Substitutions in a nanobody modelled against a DAHP synthase ferredoxin-like domain

The target is a bacterial DAHP synthase ferredoxin-like domain-containing protein.

Target sequence: MLIVMKKGAGEEQLRQVKQYLVDHDFDFHQSTGANRTIIGVIGDTETVNCDELEAQDGVHVIFKIPEEK

Starting nanobody, numbered sequentially along the chain: QVQLVESGGGLVQAGGSLRLSCAASGRTSSITAMGWFRQAQGKEREFVATIIFDVDNPYYTNSVKGRFTISRDDATNTVYLQMNSLKPEDTAIYYCAAAKGRRTIEVASEESYDYWGQGTQVTVSS

Here is the predicted structure of the unmutated complex.
Amino acid sequence: MLIVMKKGAGEEQLRQVKQYLVDHDFDFHQSTGANRTIIGVIGDTETVNCDELEAQDGVHVIFKIPEEK
Amino acid sequence: QVQLVESGGGLVQAGGSLRLSCAASGRTSSITAMGWFRQAQGKEREFVATIIFDVDNPYYTNSVKGRFTISRDDATNTVYLQMNSLKPEDTAIYYCAAAKGRRTIEVASEESYDYWGQGTQVTVSS
Repeated sequence: MLIVMKKGAGEEQLRQVKQYLVDHDFDFHQSTGANRTIIGVIGDTETVNCDELEAQDGVHVIFKIPEEK
Repeated sequence: QVQLVESGGGLVQAGGSLRLSCAASGRTSSITAMGWFRQAQGKEREFVATIIFDVDNPYYTNSVKGRFTISRDDATNTVYLQMNSLKPEDTAIYYCAAAKGRRTIEVASEESYDYWGQGTQVTVSS
């Protein structure tokens, strides 16, 4: 699962998304794409509530990738 | 609105190669991923490959990994599918698809894609 942040997303928005993932027992790694911050989710992503993640401030789009384990 | 136009389909012998192109025009700035699906006669349309623009990462269905390569030309808003080592089972109508970045996108689910091309026929003879 990849969480793509909006252009110009602030540190508070990133912190909230990361805290949400920690609170739900996920690990993650952050990287920089073309012009956006990307958070790769580590864990059982089949159990993720994508509706709650999409509602987080600063989230642009979420990609669910087949055969991600 | 976005229009997608596929080209490069045709007839090829098994083991051969084809390169498909998909040119996007219109309001393309909202597109976050483009990919390819295919439909063989009598079957449901299935995922082949996609490229996610923000991460520039390709994703493939297992049956084409190592044989097909998806790439993108940002300057022309064109996505390519290089198909090598073609097999008769690759025979299908190939559709280009594009997704907007306004929701969760399941990259292998056709329901996640907002724009579709008309399709191009690929026929692989044995």

Every structure and binding outcome described here comes from computation, not experiment.

The first candidate carries E106P in CDR3 and ranks worse than the starting design, which remains the template. Binder Glu106 rests against target Lys64, but the proline variant cannot be placed reliably. Its neighbours both hydrogen-bond to the target backbone, and proline's rigid ring may distort that strand-like pairing.

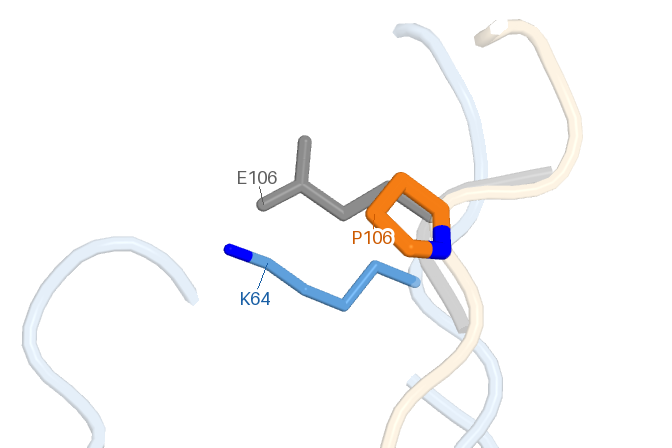
E106P beside target Lys64, with the old side chain in gray, the new one in orange and the target in blue. Throughout, dashed lines are the polar contacts of just the one model drawn; a bond that most other predictions lack is treated as absent in the text.

Combining I105W and V107Q in CDR3 makes the modelled interaction far weaker. In the template, binder Ile105 lies against target Val61 and Phe63, and binder Val107 against Phe63, Ile65 and Pro66. The variant has no dependable pose. Added bulk at 105 or polarity at 107 could disturb this hydrophobic packing, but their effects cannot be separated.

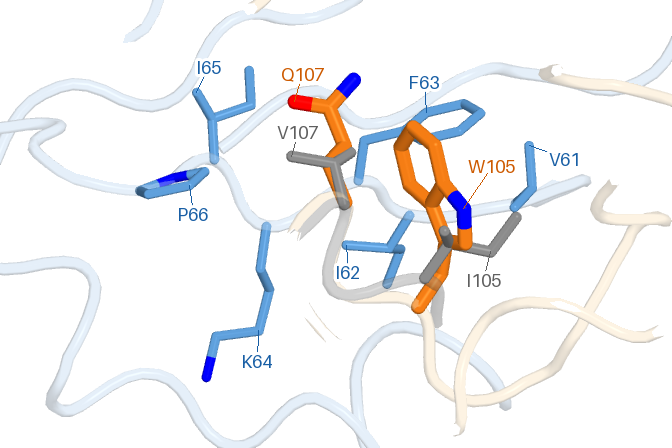
I105W and V107Q, laid onto the earlier design's pose, with target residues Val61 through Pro66.

With D54G in CDR2, the ranking is essentially unchanged and the template stays. Binder Asp54 contacts target Val4, shares a backbone hydrogen bond with Ala34 and forms a salt bridge with Arg36. Glycine only grazes Gly33, Ala34 and Ile38, so the aspartate's interactions appear to bring little net benefit.

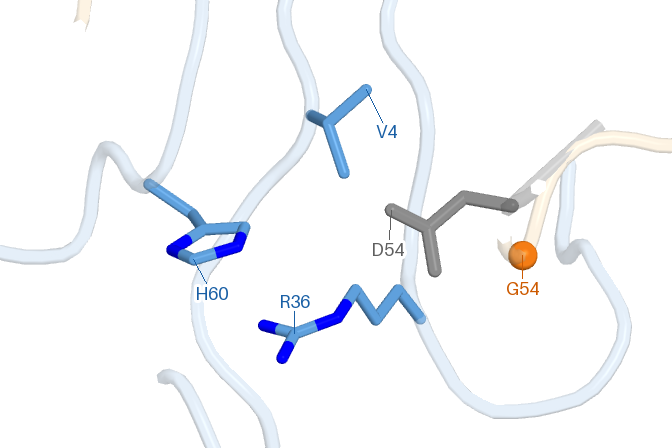
D54G with target Val4, Arg36 and His60.

D54S also scores level with the template and is not adopted. Serine keeps the contact with target Val4 but loses the bonds to Ala34 and Arg36, again suggesting that the salt bridge is dispensable.

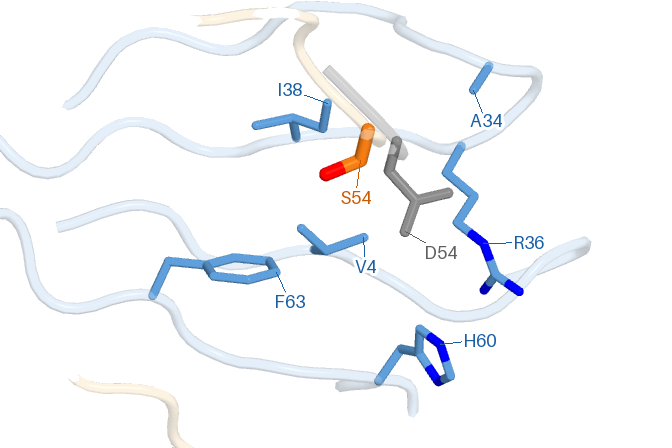
D54S with target residues including Val4, Ala34 and Arg36.

The V107I candidate is predicted to bind more tightly and becomes the template. Like valine, isoleucine contacts target Phe63, Ile65 and Pro66 and hydrogen-bonds to Lys64 through its backbone. Its extra carbon probably fills this hydrophobic patch better, while it retains the β-branching that suits an extended chain.

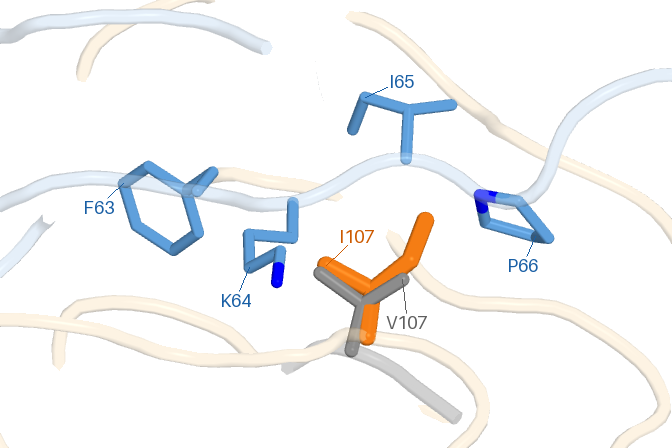
V107I with target Phe63, Lys64, Ile65 and Pro66.

I107W scores far below the new template. Where isoleucine fits against target Phe63, Ile65 and Pro66, tryptophan leaves the model without a trustworthy arrangement. The indole may be too large to sit there while the binder backbone stays paired with target Lys64.

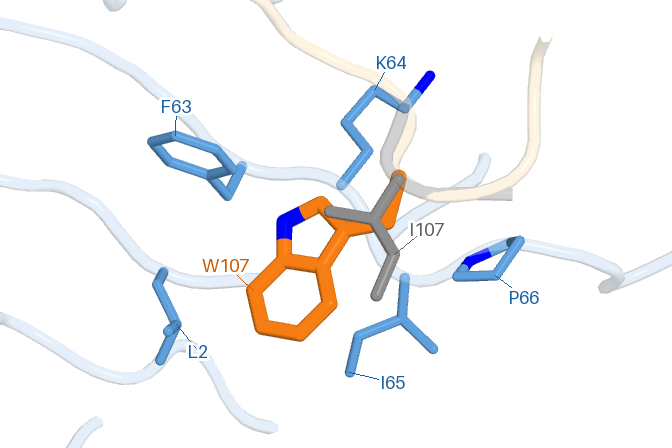
I107W with target Leu2 and Phe63 through Pro66.

A candidate carrying I52T in CDR2 and I107F is much less likely to bind, by the model. Both binder isoleucines contact target Phe63 in the template, and the variant's placement is uncertain. Threonine offers less hydrophobic surface and phenylalanine may crowd the patch, so either or both could be responsible.

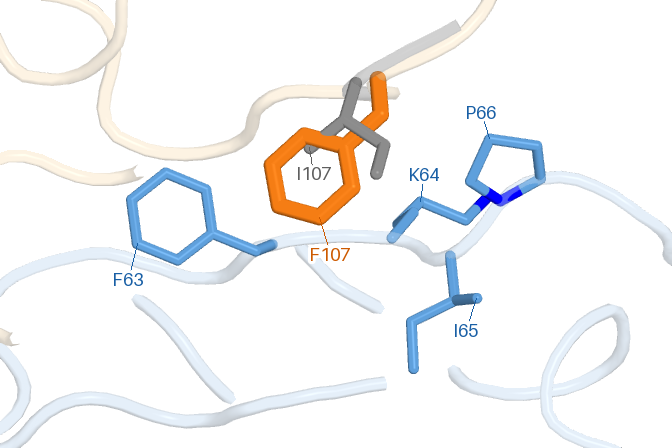
I107F with target Phe63, Lys64, Ile65 and Pro66.

R103S in CDR3 makes no clear difference to the ranking and is not carried forward. Binder Arg103 leans on target Glu54, hydrogen-bonds to that residue's backbone and makes a backbone-to-backbone bond with Ile62. Serine only brushes Glu54, Val61 and Ile62, which suggests that the long, charged side chain is not needed.

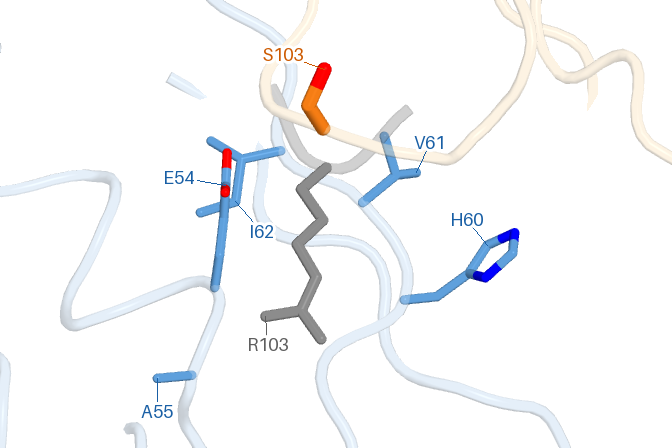
R103S with target residues including Glu54, Val61 and Ile62.

T32V in CDR1 together with I107Y ranks far worse. Binder Thr32 and Ile107 both touch target Phe63 in the template, whereas the variant yields no reliable complex. Valine is close to threonine in shape, so the tyrosine ring is the likelier cause, though the pair does not establish this.

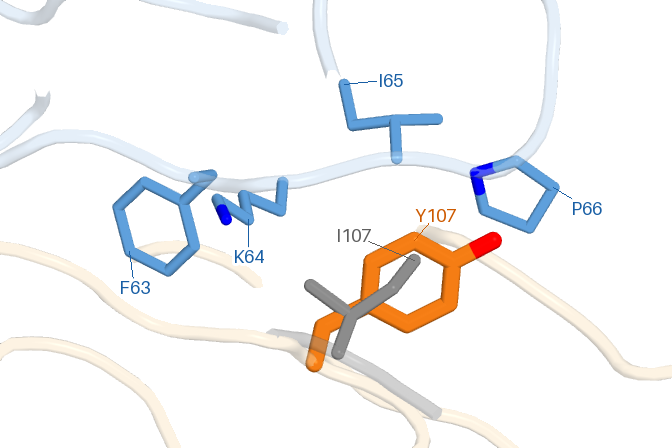
I107Y with target Phe63, Lys64, Ile65 and Pro66.

The modelled interaction gets weaker with T104W in CDR3. Binder Thr104 nestles against target Cys50, Ile62 and Lys64 and hydrogen-bonds to the helix residue Glu54 through both backbone and side chain. The tryptophan variant has no well-defined pose, plausibly because it replaces a small hydroxyl-bearing group with a ring too bulky for the site.

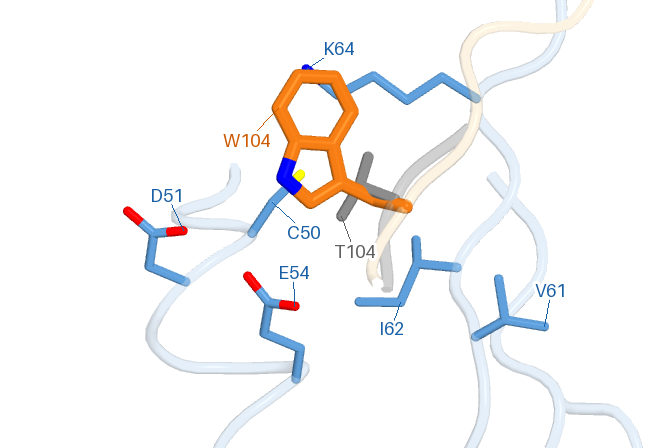
T104W with target residues including Cys50, Glu54, Ile62 and Lys64.

D54S, now made on the Ile107 template, again ranks about the same and is set aside. Serine still touches target Val4 but gives up the Ala34 hydrogen bond and both the packing and the salt bridge with Arg36. Neighbouring binder Val55 picks up a contact with target Leu2.

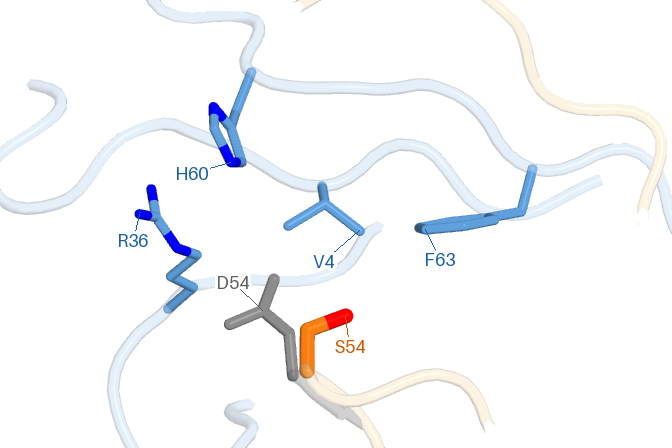
D54S with target Val4, Arg36, His60 and Phe63.

I107L is predicted to bind more weakly than the template. Leucine preserves the contacts with target Phe63, Ile65 and Pro66 and the backbone bond to Lys64. Elsewhere, binder Phe47 reaches target Pro66 while binder Thr32 loses Phe63. These contacts do not clearly explain the decline, but since the two residues are isomers, the position of the branch probably matters.

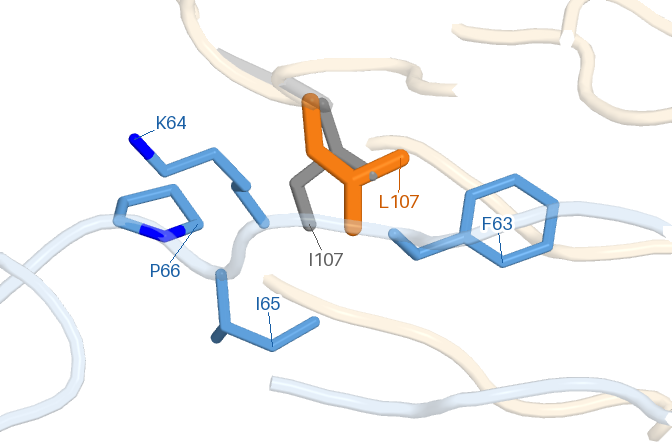
I107L with target Phe63, Lys64, Ile65 and Pro66.

The D54E candidate scores above the template and replaces it. Glutamate keeps the backbone bond to target Ala34 and the salt bridge with Arg36. It leaves Val4, lies along Gly33 through Arg36 and against Ile38, and adds hydrogen bonds to the backbone of Ala34, Asn35 and Arg36. Binder Val55 also gains target Leu2. Because glycine and serine perform like aspartate, the improvement probably comes from the longer side chain reaching the loop backbone, rather than from charge alone.

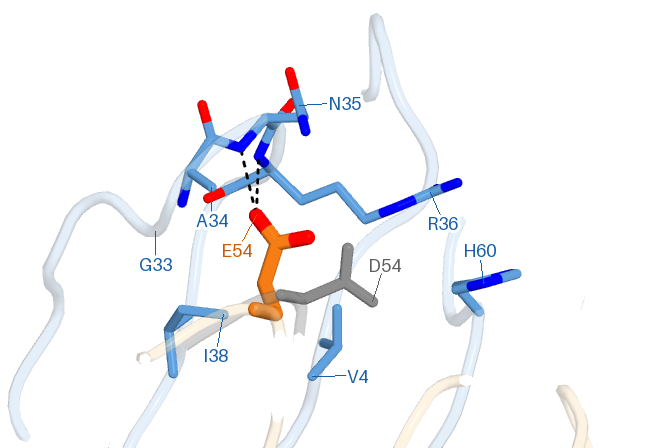
D54E with target residues including Gly33, Ala34, Asn35, Arg36 and Ile38.

With A33I in CDR1 and R103G, the nanobody is more likely to bind, by the model, and both substitutions enter the template. Binder Ala33 hardly reaches target Phe63, whereas isoleucine packs against the ring. Gly103 retains the arginine's backbone hydrogen bond with target Ile62, and binder Val55 loses its Leu2 contact. Fuller burial of Phe63 and less crowding at 103 are both plausible benefits, and neither substitution can be credited alone.

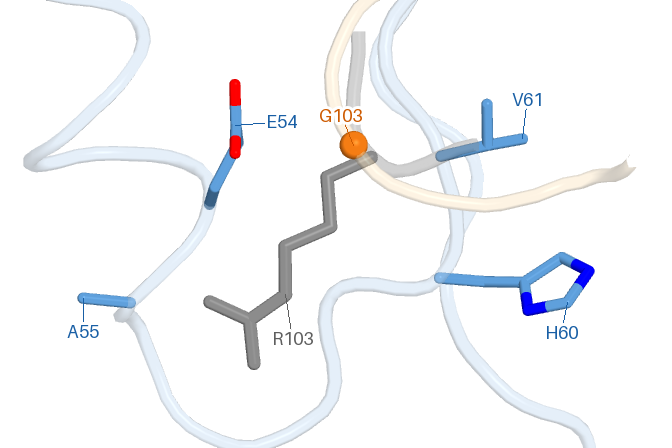
R103G with target Glu54, Ala55, His60 and Val61.

R102S and I107Y, both in CDR3, give a candidate that scores far below the template. Binder residue 102 only skims target His60 and Val61, whether arginine or serine. Tyr107 still contacts target Ile65 and Pro66 but loses Phe63 and the backbone bond to Lys64. Binder Thr32 also loses Phe63 and Ala108 loses Pro66, although Val55 regains Leu2. The tyrosine is not tested alone, but these losses suggest that its ring pushes CDR3 out of position.

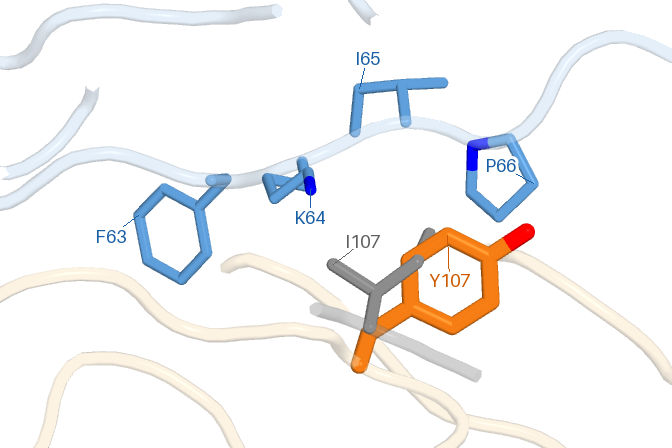
I107Y with target Phe63, Lys64, Ile65 and Pro66.

G103A ranks worse, so glycine stays. Alanine maintains the backbone hydrogen bond with target Ile62, and binder Ile107 gains a contact with target Lys64, so the contacts do not account for the result. Glycine may allow a backbone conformation that is less accessible to alanine, serine or arginine.

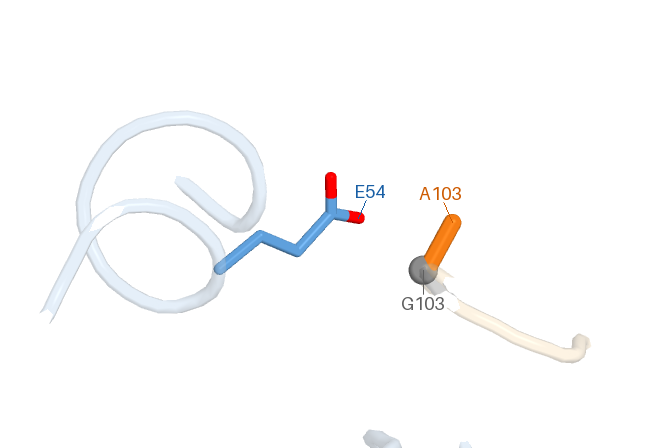
G103A beside target Glu54.

The best design carries A33I, D54E, R103G and V107I. It ranks far better than the starting nanobody, and its interface is predicted with confidence.

Final sequence: QVQLVESGGGLVQAGGSLRLSCAASGRTSSITIMGWFRQAQGKEREFVATIIFEVDNPYYTNSVKGRFTISRDDATNTVYLQMNSLKPEDTAIYYCAAAKGRGTIEIASEESYDYWGQGTQVTVSS

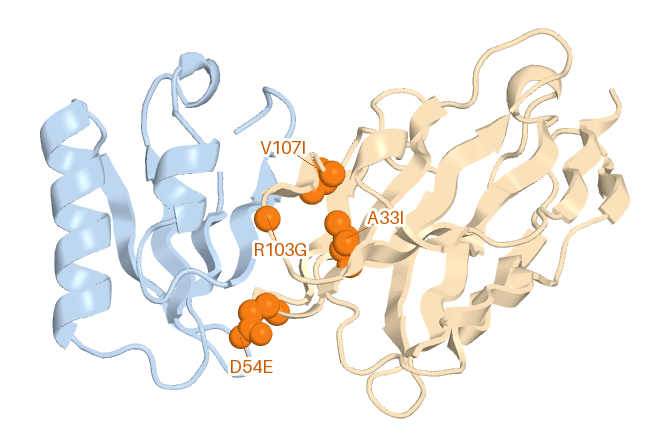
The final complex, with the target in pale blue, the binder in pale orange and the side chains that differ from the start as orange spheres.

The predictions favor a binder whose CDR3 pairs with the target strand, with Gly103, Ile105 and Ile107 making backbone hydrogen bonds to target Ile62 and Lys64. Position 107 does best with isoleucine, ahead of valine and leucine. Glycine is preferred to alanine at 103, and the small, polar Thr104 suits the site beside target Cys50 and Glu54. Target Phe63 is the hydrophobic centre, surrounded by the compact side chains of binder Thr32, Ile33, Ile52, Ile105 and Ile107.

In CDR2, the model prefers glutamate at 54, long enough to hydrogen-bond with the backbone of target Ala34 through Arg36. Those bonds persist in the final complex, while the Arg36 salt bridge does not. Binder Val55, Tyr59 and Ala108 add packing against target Ile38, Ile65 and Pro66, respectively, and framework Lys65 forms a salt bridge with target Glu68.

The predictions argue against proline at 106, tryptophan at 104 and aromatic rings at 107. Tryptophan at 105, glutamine at 107 and threonine at 52 also warrant caution, although each appears only alongside another substitution.